# Reading the interface of a minibinder for endoribonuclease YbeY

The starting design is a 77-residue minibinder of three helices and their adjoining loops. Modelled with its target, endoribonuclease YbeY, it does not settle into any reliable position.

Target sequence: MIEINVYYKKWYNVIRKPKSFVKNIINTSLIDLNIYEYKPIISIVLANNKLLQQLNYEYRKKNKPTNVLSFPYNKLDKNCYLGEIFISLDVLMNESVDLNIPIEHHTSHMLIHGLLHILDYDHEEPLDQYIMESIEIKLLDKLGIKNPYVSRET

Starting design: MSRSTGRRLTEEEFERKAAELLERYEEAKGGSEAEKKEAAEAMKDALRRAPSADSPSFRELYRLKTALRFGPPEDYQ

Predicted structure:
Amino acid sequence: MIEINVYYKKWYNVIRKPKSFVKNIINTSLIDLNIYEYKPIISIVLANNKLLQQLNYEYRKKNKPTNVLSFPYNKLDKNCYLGEIFISLDVLMNESVDLNIPIEHHTSHMLIHGLLHILDYDHEEPLDQYIMESIEIKLLDKLGIKNPYVSRET
Amino acid sequence: MSRSTGRRLTEEEFERKAAELLERYEEAKGGSEAEKKEAAEAMKDALRRAPSADSPSFRELYRLKTALRFGPPEDYQ
Repeated sequence: MIEINVYYKKWYNVIRKPKSFVKNIINTSLIDLNIYEYKPIISIVLANNKLLQQLNYEYRKKNKPTNVLSFPYNKLDKNCYLGEIFISLDVLMNESVDLNIPIEHHTSHMLIHGLLHILDYDHEEPLDQYIMESIEIKLLDKLGIKNPYVSRET
Repeated sequence: MSRSTGRRLTEEEFERKAAELLERYEEAKGGSEAEKKEAAEAMKDALRRAPSADSPSFRELYRLKTALRFGPPEDYQ
């Protein structure tokens, strides 16, 4: 089940139904990855810069906000608590402007990225990163979202 | 990783643990930052062992855990 905490109420000003939006992105991803039947528990915190900066300092010793932080808790198992994903609205909005993409598309990408991280798609080697990015592109395509890794975008 | 997570709780065990932790929340919310962190860690450990997100107390325990660690969002806008 997907537990969503809209910690920062300004998310409602940017994405009309943020809980439904997040549920759709995560559930579509779990179905396509063929793990939906495990009924895993995933927590998403729709947050602000202050919360992400606090976590980024605590765990990465970087005293600045970041876009997304993912904390894997357990390996995939039936009804297991897979992990938590924290997302900063303010960082995502700034990045969306800089990349010239809709905030909904960028948020979808960061949610999928965070999900794959808690499923233990790590970056031990460069090939693993390409595999992870390929999965992100496929999932985003199922959602009607253009490949975010096309470097020729202006 | 090798945290002392313990085994998965049954529904009955989880609801009993959650009730204890919700009561401890009321005591901890007025306490020191260390007391709040300790209570929030106990809540996190119980949630990690939860049998299902559909358990009646899961959502409430999770929201209070976050509030205890990071404070209420409206007070800091």

Every structure and outcome here comes from computation, not from measurement. Each step mutates the best design so far, called the parent, and compares the variant with it.

## Step 1: Y76E

According to the structural model, Y76E leaves binding essentially unaffected. The mutation trades an aromatic ring for a carboxylate in the binder's C-terminal loop. Neither version docks reliably, so there are no contacts to compare, and the parent is kept.

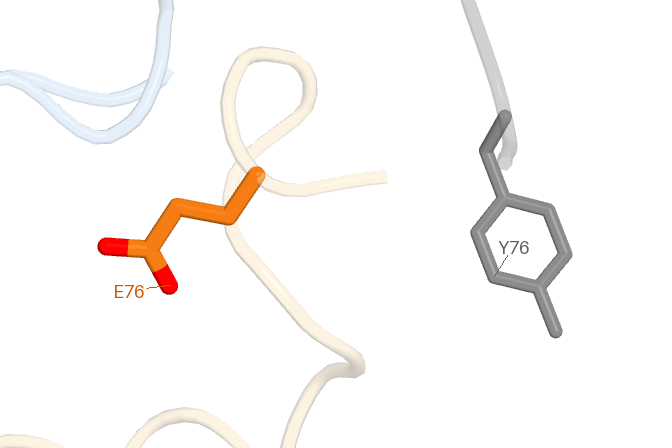
Y76E, with the parent overlaid on the variant's pose, the old side chain gray and the new one orange; target residues, blue in close-ups, are too distant to appear. Here and below, any dashes link polar atoms that lie close in one sampled model; the text goes by what most predictions agree on, which may be fewer bonds.

## Step 2: F58L and T66I

All told, the F58L/T66I variant is predicted to bind more weakly. The binder's third helix loses an aromatic ring at one position and a hydroxyl at the other. With the placement still uncertain, neither mutation can be singled out, and both are dropped.

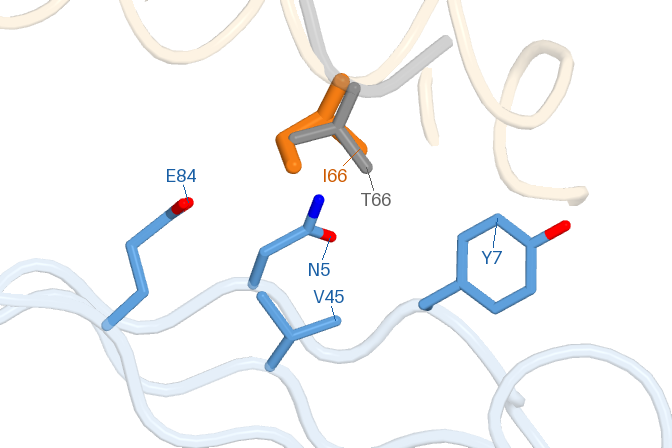
T66I, with target residues Asn5, Tyr7, Val45 and Glu84.

## Step 3: E74R

Carrying E74R, the binder is modelled to bind worse than the parent. This reverses a charge in its C-terminal loop, but no dependable contact explains the loss. The binder keeps Glu74.

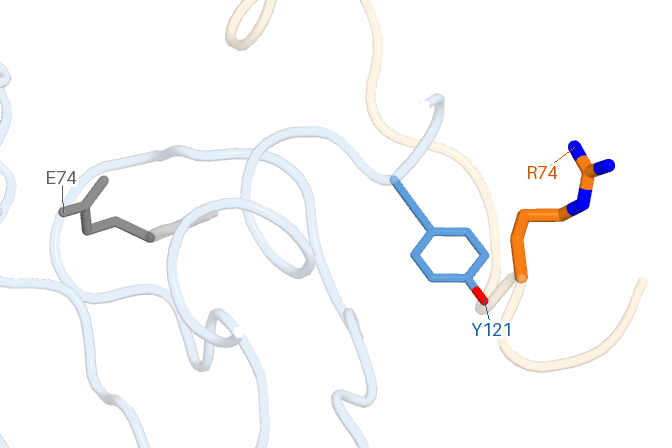
E74R and target Tyr121, with the parent overlaid on the variant's pose.

## Step 4: R8H

The prediction is that R8H weakens binding. A long, positive side chain in the binder's N-terminal loop becomes a shorter, mostly neutral ring. Neither can be assigned target partners with confidence, and the parent stands.

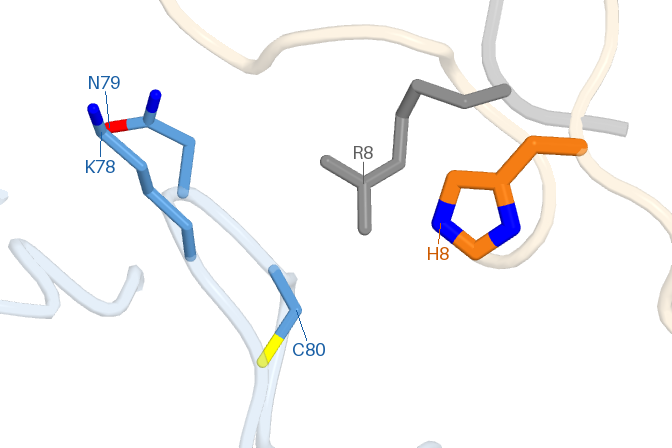
R8H, with target residues Lys78, Asn79 and Cys80.

## Step 5: R8L

With R8L, the binder is expected to bind less tightly. Leucine, like histidine, lacks arginine's reach and guanidinium group. Those features may matter here, although the docking is too uncertain to show it. Arg8 stays in the binder.

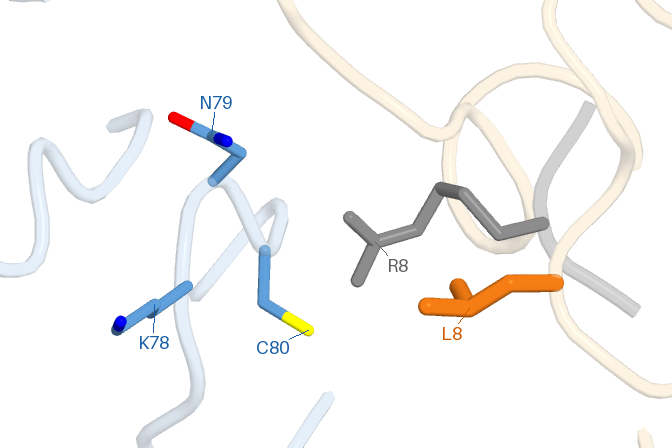
R8L, with target residues Lys78, Asn79 and Cys80.

## Step 6: F70I

According to the structural model, F70I decreases binding. This position in the binder's third helix remains hydrophobic but exchanges a flat ring for a smaller, branched group. Shape or size may count, though no trustworthy contacts confirm this. The mutation is set aside.

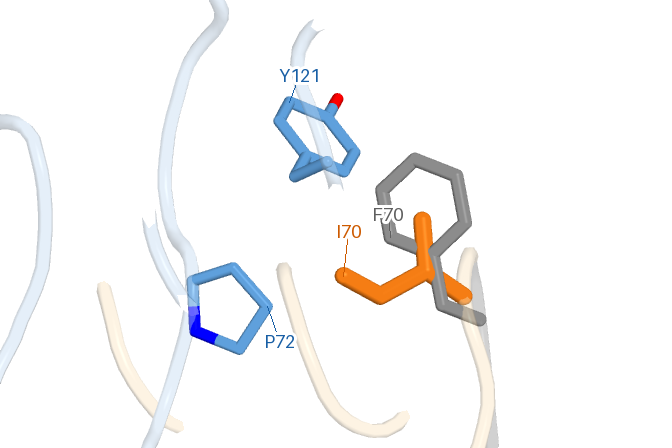
F70I and target Pro72 and Tyr121, with the parent overlaid on the variant's pose.

## Step 7: R63G and Y76T

Overall, the R63G/Y76T variant is predicted to bind more weakly. Glycine tends to destabilize helices and could loosen the binder's third, while threonine removes a ring from its tail. The unsettled complex cannot distinguish these possibilities, and neither mutation is kept.

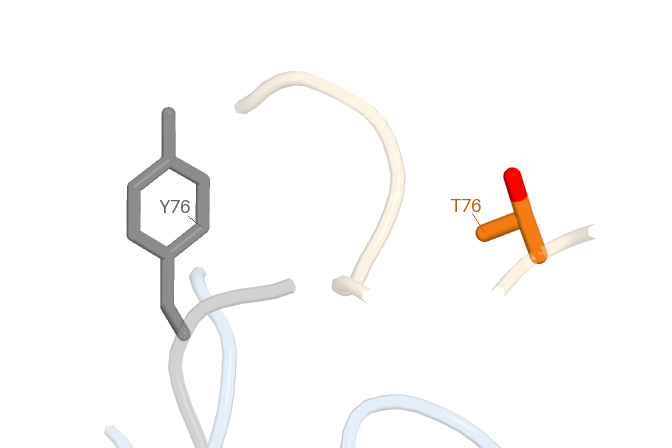
Y76T, with the parent overlaid on the variant's pose and no target residue near enough to draw.

## Step 8: P73Y

Carrying P73Y, the binder is computed to bind worse than the parent. Proline restricts the backbone, so replacing it may make the binder's tail more flexible. That is an inference from chemistry alone, since the interface remains undefined. The proline is retained.

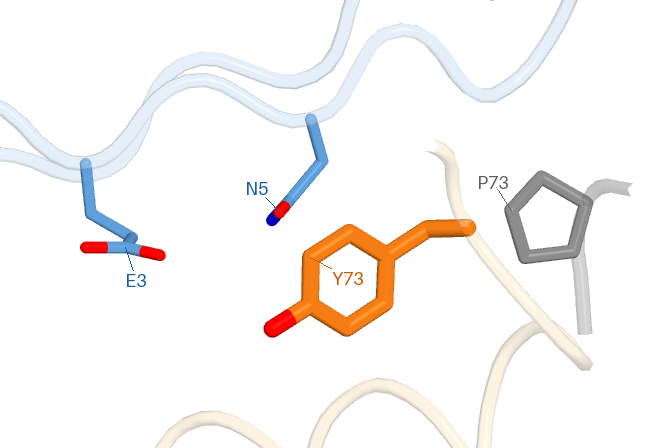
P73Y and target Glu3 and Asn5, with the parent overlaid on the variant's pose.

## Step 9: A53V and R59M

The expectation is that A53V and R59M together weaken binding. One adds bulk to a binder loop, and the other removes a positive charge from the third helix. No reliable contacts account for the result, and the parent is unchanged.

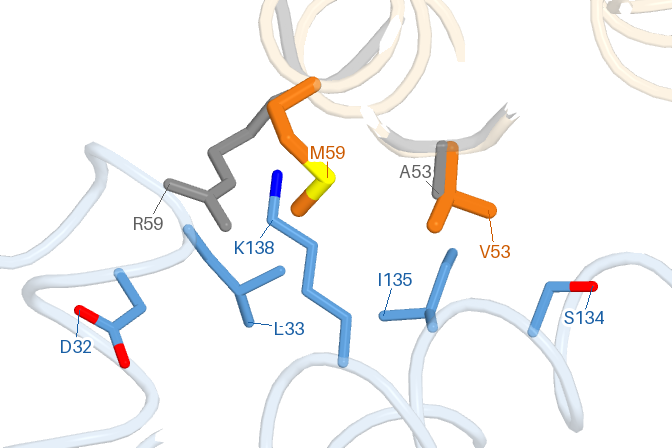
R59M and A53V with target Asp32, Leu33, Ser134, Ile135 and Lys138, the parent overlaid on the variant's pose.

## Step 10: R69Y

With R69Y, the binder is expected to bind less tightly. Its third helix gives up a flexible, charged side chain for a neutral aromatic one. Both placements are doubtful, leaving the cause open, and the arginine stays.

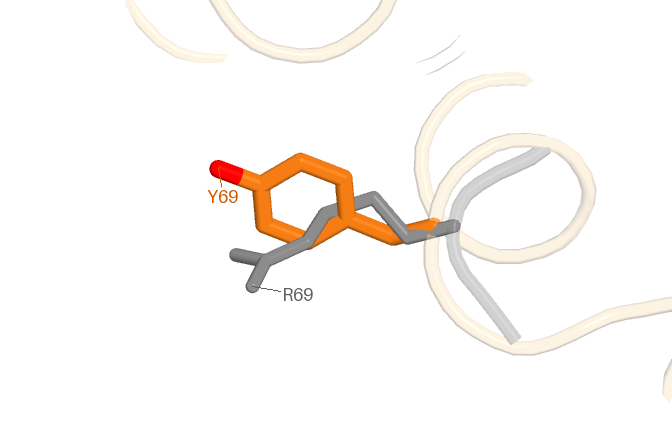
R69Y, with the parent overlaid on the variant's pose and no target residue within drawing range.

## Step 11: T66M

According to the structural model, T66M greatly increases binding. Where the parent has no reliable placement, the variant docks with binder Met66, in the third helix, resting against target Tyr7 and Val45.

Threonine is short, polar and branched close to the backbone. Methionine is longer, flexible and well suited to a helix, so it plausibly reaches a hydrophobic patch that threonine cannot fill. The isoleucine in step 2 suggests that hydrophobicity alone may not suffice, although F58L clouds that comparison. The T66M variant becomes the parent.

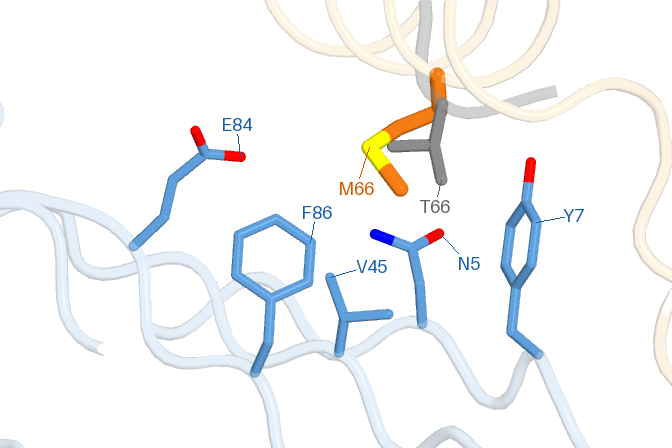
T66M, with target residues Asn5, Tyr7, Val45, Glu84 and Phe86.

## Step 12: A53M

All told, the A53M variant is predicted to bind more weakly. Binder Ala53 sits in a loop against target Met1 and Ile41. Methionine keeps these neighbors and also reaches target Ile2 and Glu3. Elsewhere, however, binder Met66 and Tyr76 both lose contact with target Tyr7, and a backbone hydrogen bond from binder Asp75 to target Lys50 disappears.

The larger side chain probably shifts the binder, gaining local packing at the expense of more useful contacts. Alanine is retained.

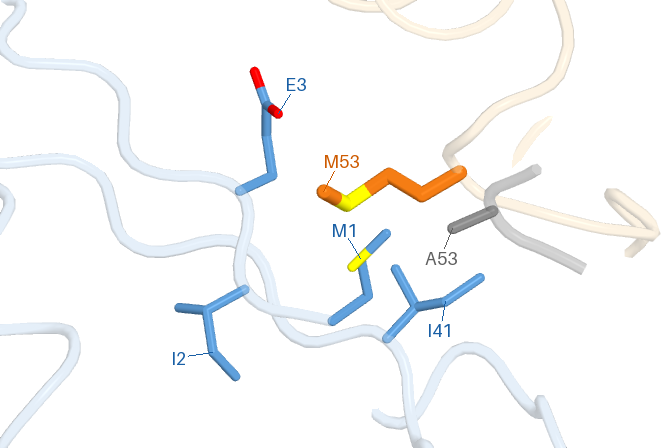
A53M, with target residues Met1, Ile2, Glu3 and Ile41.

## Step 13: L22E and R48K

Carrying L22E and R48K, the binder is modelled to bind better than the parent. Position 22, in its first helix, makes no lasting contact with the target as either leucine or glutamate. In its second helix, Lys48 does what Arg48 does, lying against target Tyr73 and forming a backbone hydrogen bond with target Asn74.

The contacts therefore do not explain the gain, and neither mutation is tested alone. Both join T66M in the new parent.

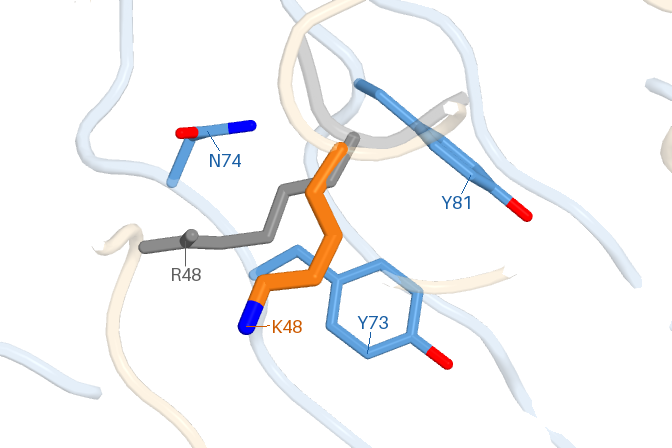
R48K, with target residues Tyr73, Asn74 and Tyr81.

## Step 14: G31S and Y76E

The prediction is that G31S with Y76E weakens binding. Binder loop position 31 has no persistent target partner before or after. Binder Tyr76, by contrast, nestles against target Tyr7, Asn48 and Leu51, and glutamate holds none of these contacts. Binder Met66 also parts from target Tyr7. In exchange, binder Phe70 gains a backbone hydrogen bond to that tyrosine, and binder Asp75 meets target Tyr8.

Lost aromatic packing is a likely cause, though G31S may contribute. Y76E alone is neutral in step 1, perhaps because that parent has no settled interface to disturb. Both mutations are dropped.

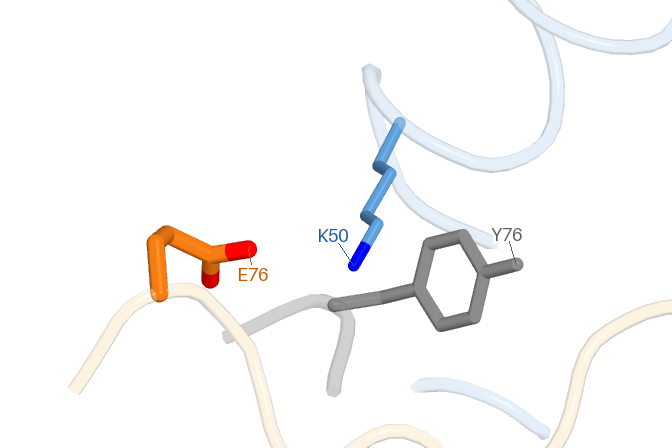
Y76E and target Lys50, with the parent overlaid on the variant's pose.

## Step 15: S52Y and D75Y

With S52Y and D75Y, the binder is expected to bind less tightly. Its loop residue 52 only grazes target Ile41 and Asn79, whether serine or tyrosine. In its tail, Asp75 has no regular partner, whereas Tyr75 leans on target Lys9. Binder Glu74 now touches target Tyr8 and forms a salt bridge with target Lys50, and binder Tyr76 reaches target Lys10. Meanwhile, binder Arg8 loses its packing against target Cys80.

The added contacts do not yield a better design, and the cause is not clear from them. The parent is kept.

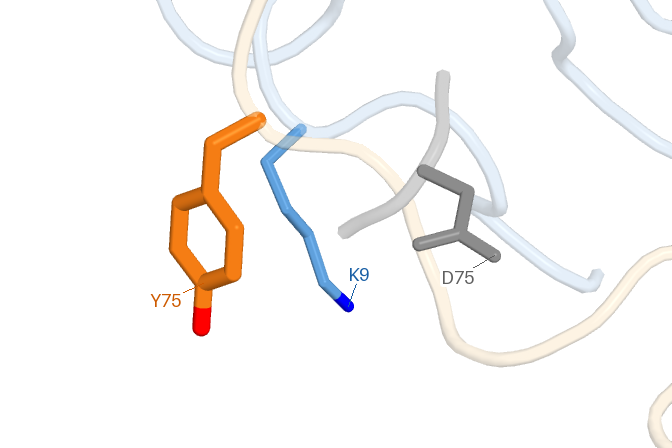
D75Y and target Lys9, with the parent overlaid on the variant's pose.

## Step 16: S52T and R59E

According to the structural model, S52T with R59E decreases binding. Binder Thr52 still brushes target Ile41 but no longer Asn79. In the parent's third helix, Arg59 lies along target Glu3 and forms a salt bridge with it, whereas Glu59 puts negative charge beside negative charge. Binder Ala53 also loses touch with target Met1.

Repulsion in place of attraction is the simplest explanation, although the paired mutations leave it unproven. Neither is carried forward.

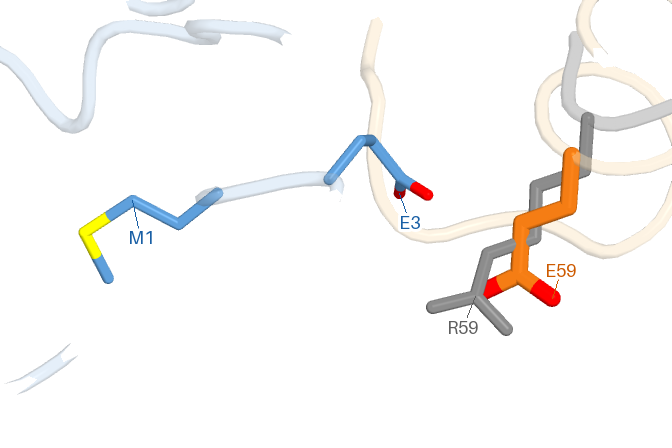
R59E, with target residues Met1 and Glu3.

## The resulting design: L22E, R48K and T66M

The best design of the series is the variant from step 13. It is predicted to bind far better than the starting design, and its interface is modelled with confidence.

Final sequence: MSRSTGRRLTEEEFERKAAELEERYEEAKGGSEAEKKEAAEAMKDALKRAPSADSPSFRELYRLKMALRFGPPEDYQ

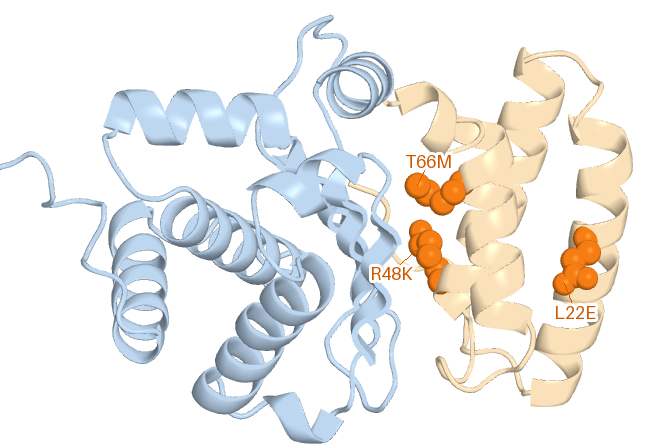
The whole final complex, with the target pale blue, the binder pale orange and the side chains changed by L22E, R48K and T66M as orange spheres.

## What YbeY wants from a binder

The predictions favor a hydrophobic center built around target Tyr7. The clearest preference is for a long, flexible, nonpolar side chain at binder position 66, where methionine contacts target Tyr7, Val45 and Phe86 in the final complex. The rings of binder Phe70, Pro73 and Tyr76 gather around the same tyrosine, and Phe70 also covers target Leu51, Gln54 and Leu55. At another patch, binder Phe58 meets target Ile41 and Tyr81, binder Leu47 also touches that Tyr81, and a small residue appears to suit binder position 53.

Around this packing, the models favor complementary charges and hydrogen bonds. Binder Arg59 pairs with target Glu3, binder Lys37 and Arg69 with target Glu58, and binder Lys65 and Tyr62 with target Glu84. Binder Arg8 hydrogen-bonds to the target backbone at Lys78 and Asn79, while binder Lys44 and Lys48 lie against target Tyr73. Several of these positions are never varied, so their roles rest on the modelled structure alone.

The predictions argue against bulk at binder position 53, shorter side chains at 8, and giving up Phe70 or Pro73. Less directly, they disfavor negative charge at binder positions 59 and 76. They also caution against adding peripheral contacts when established ones are lost in exchange.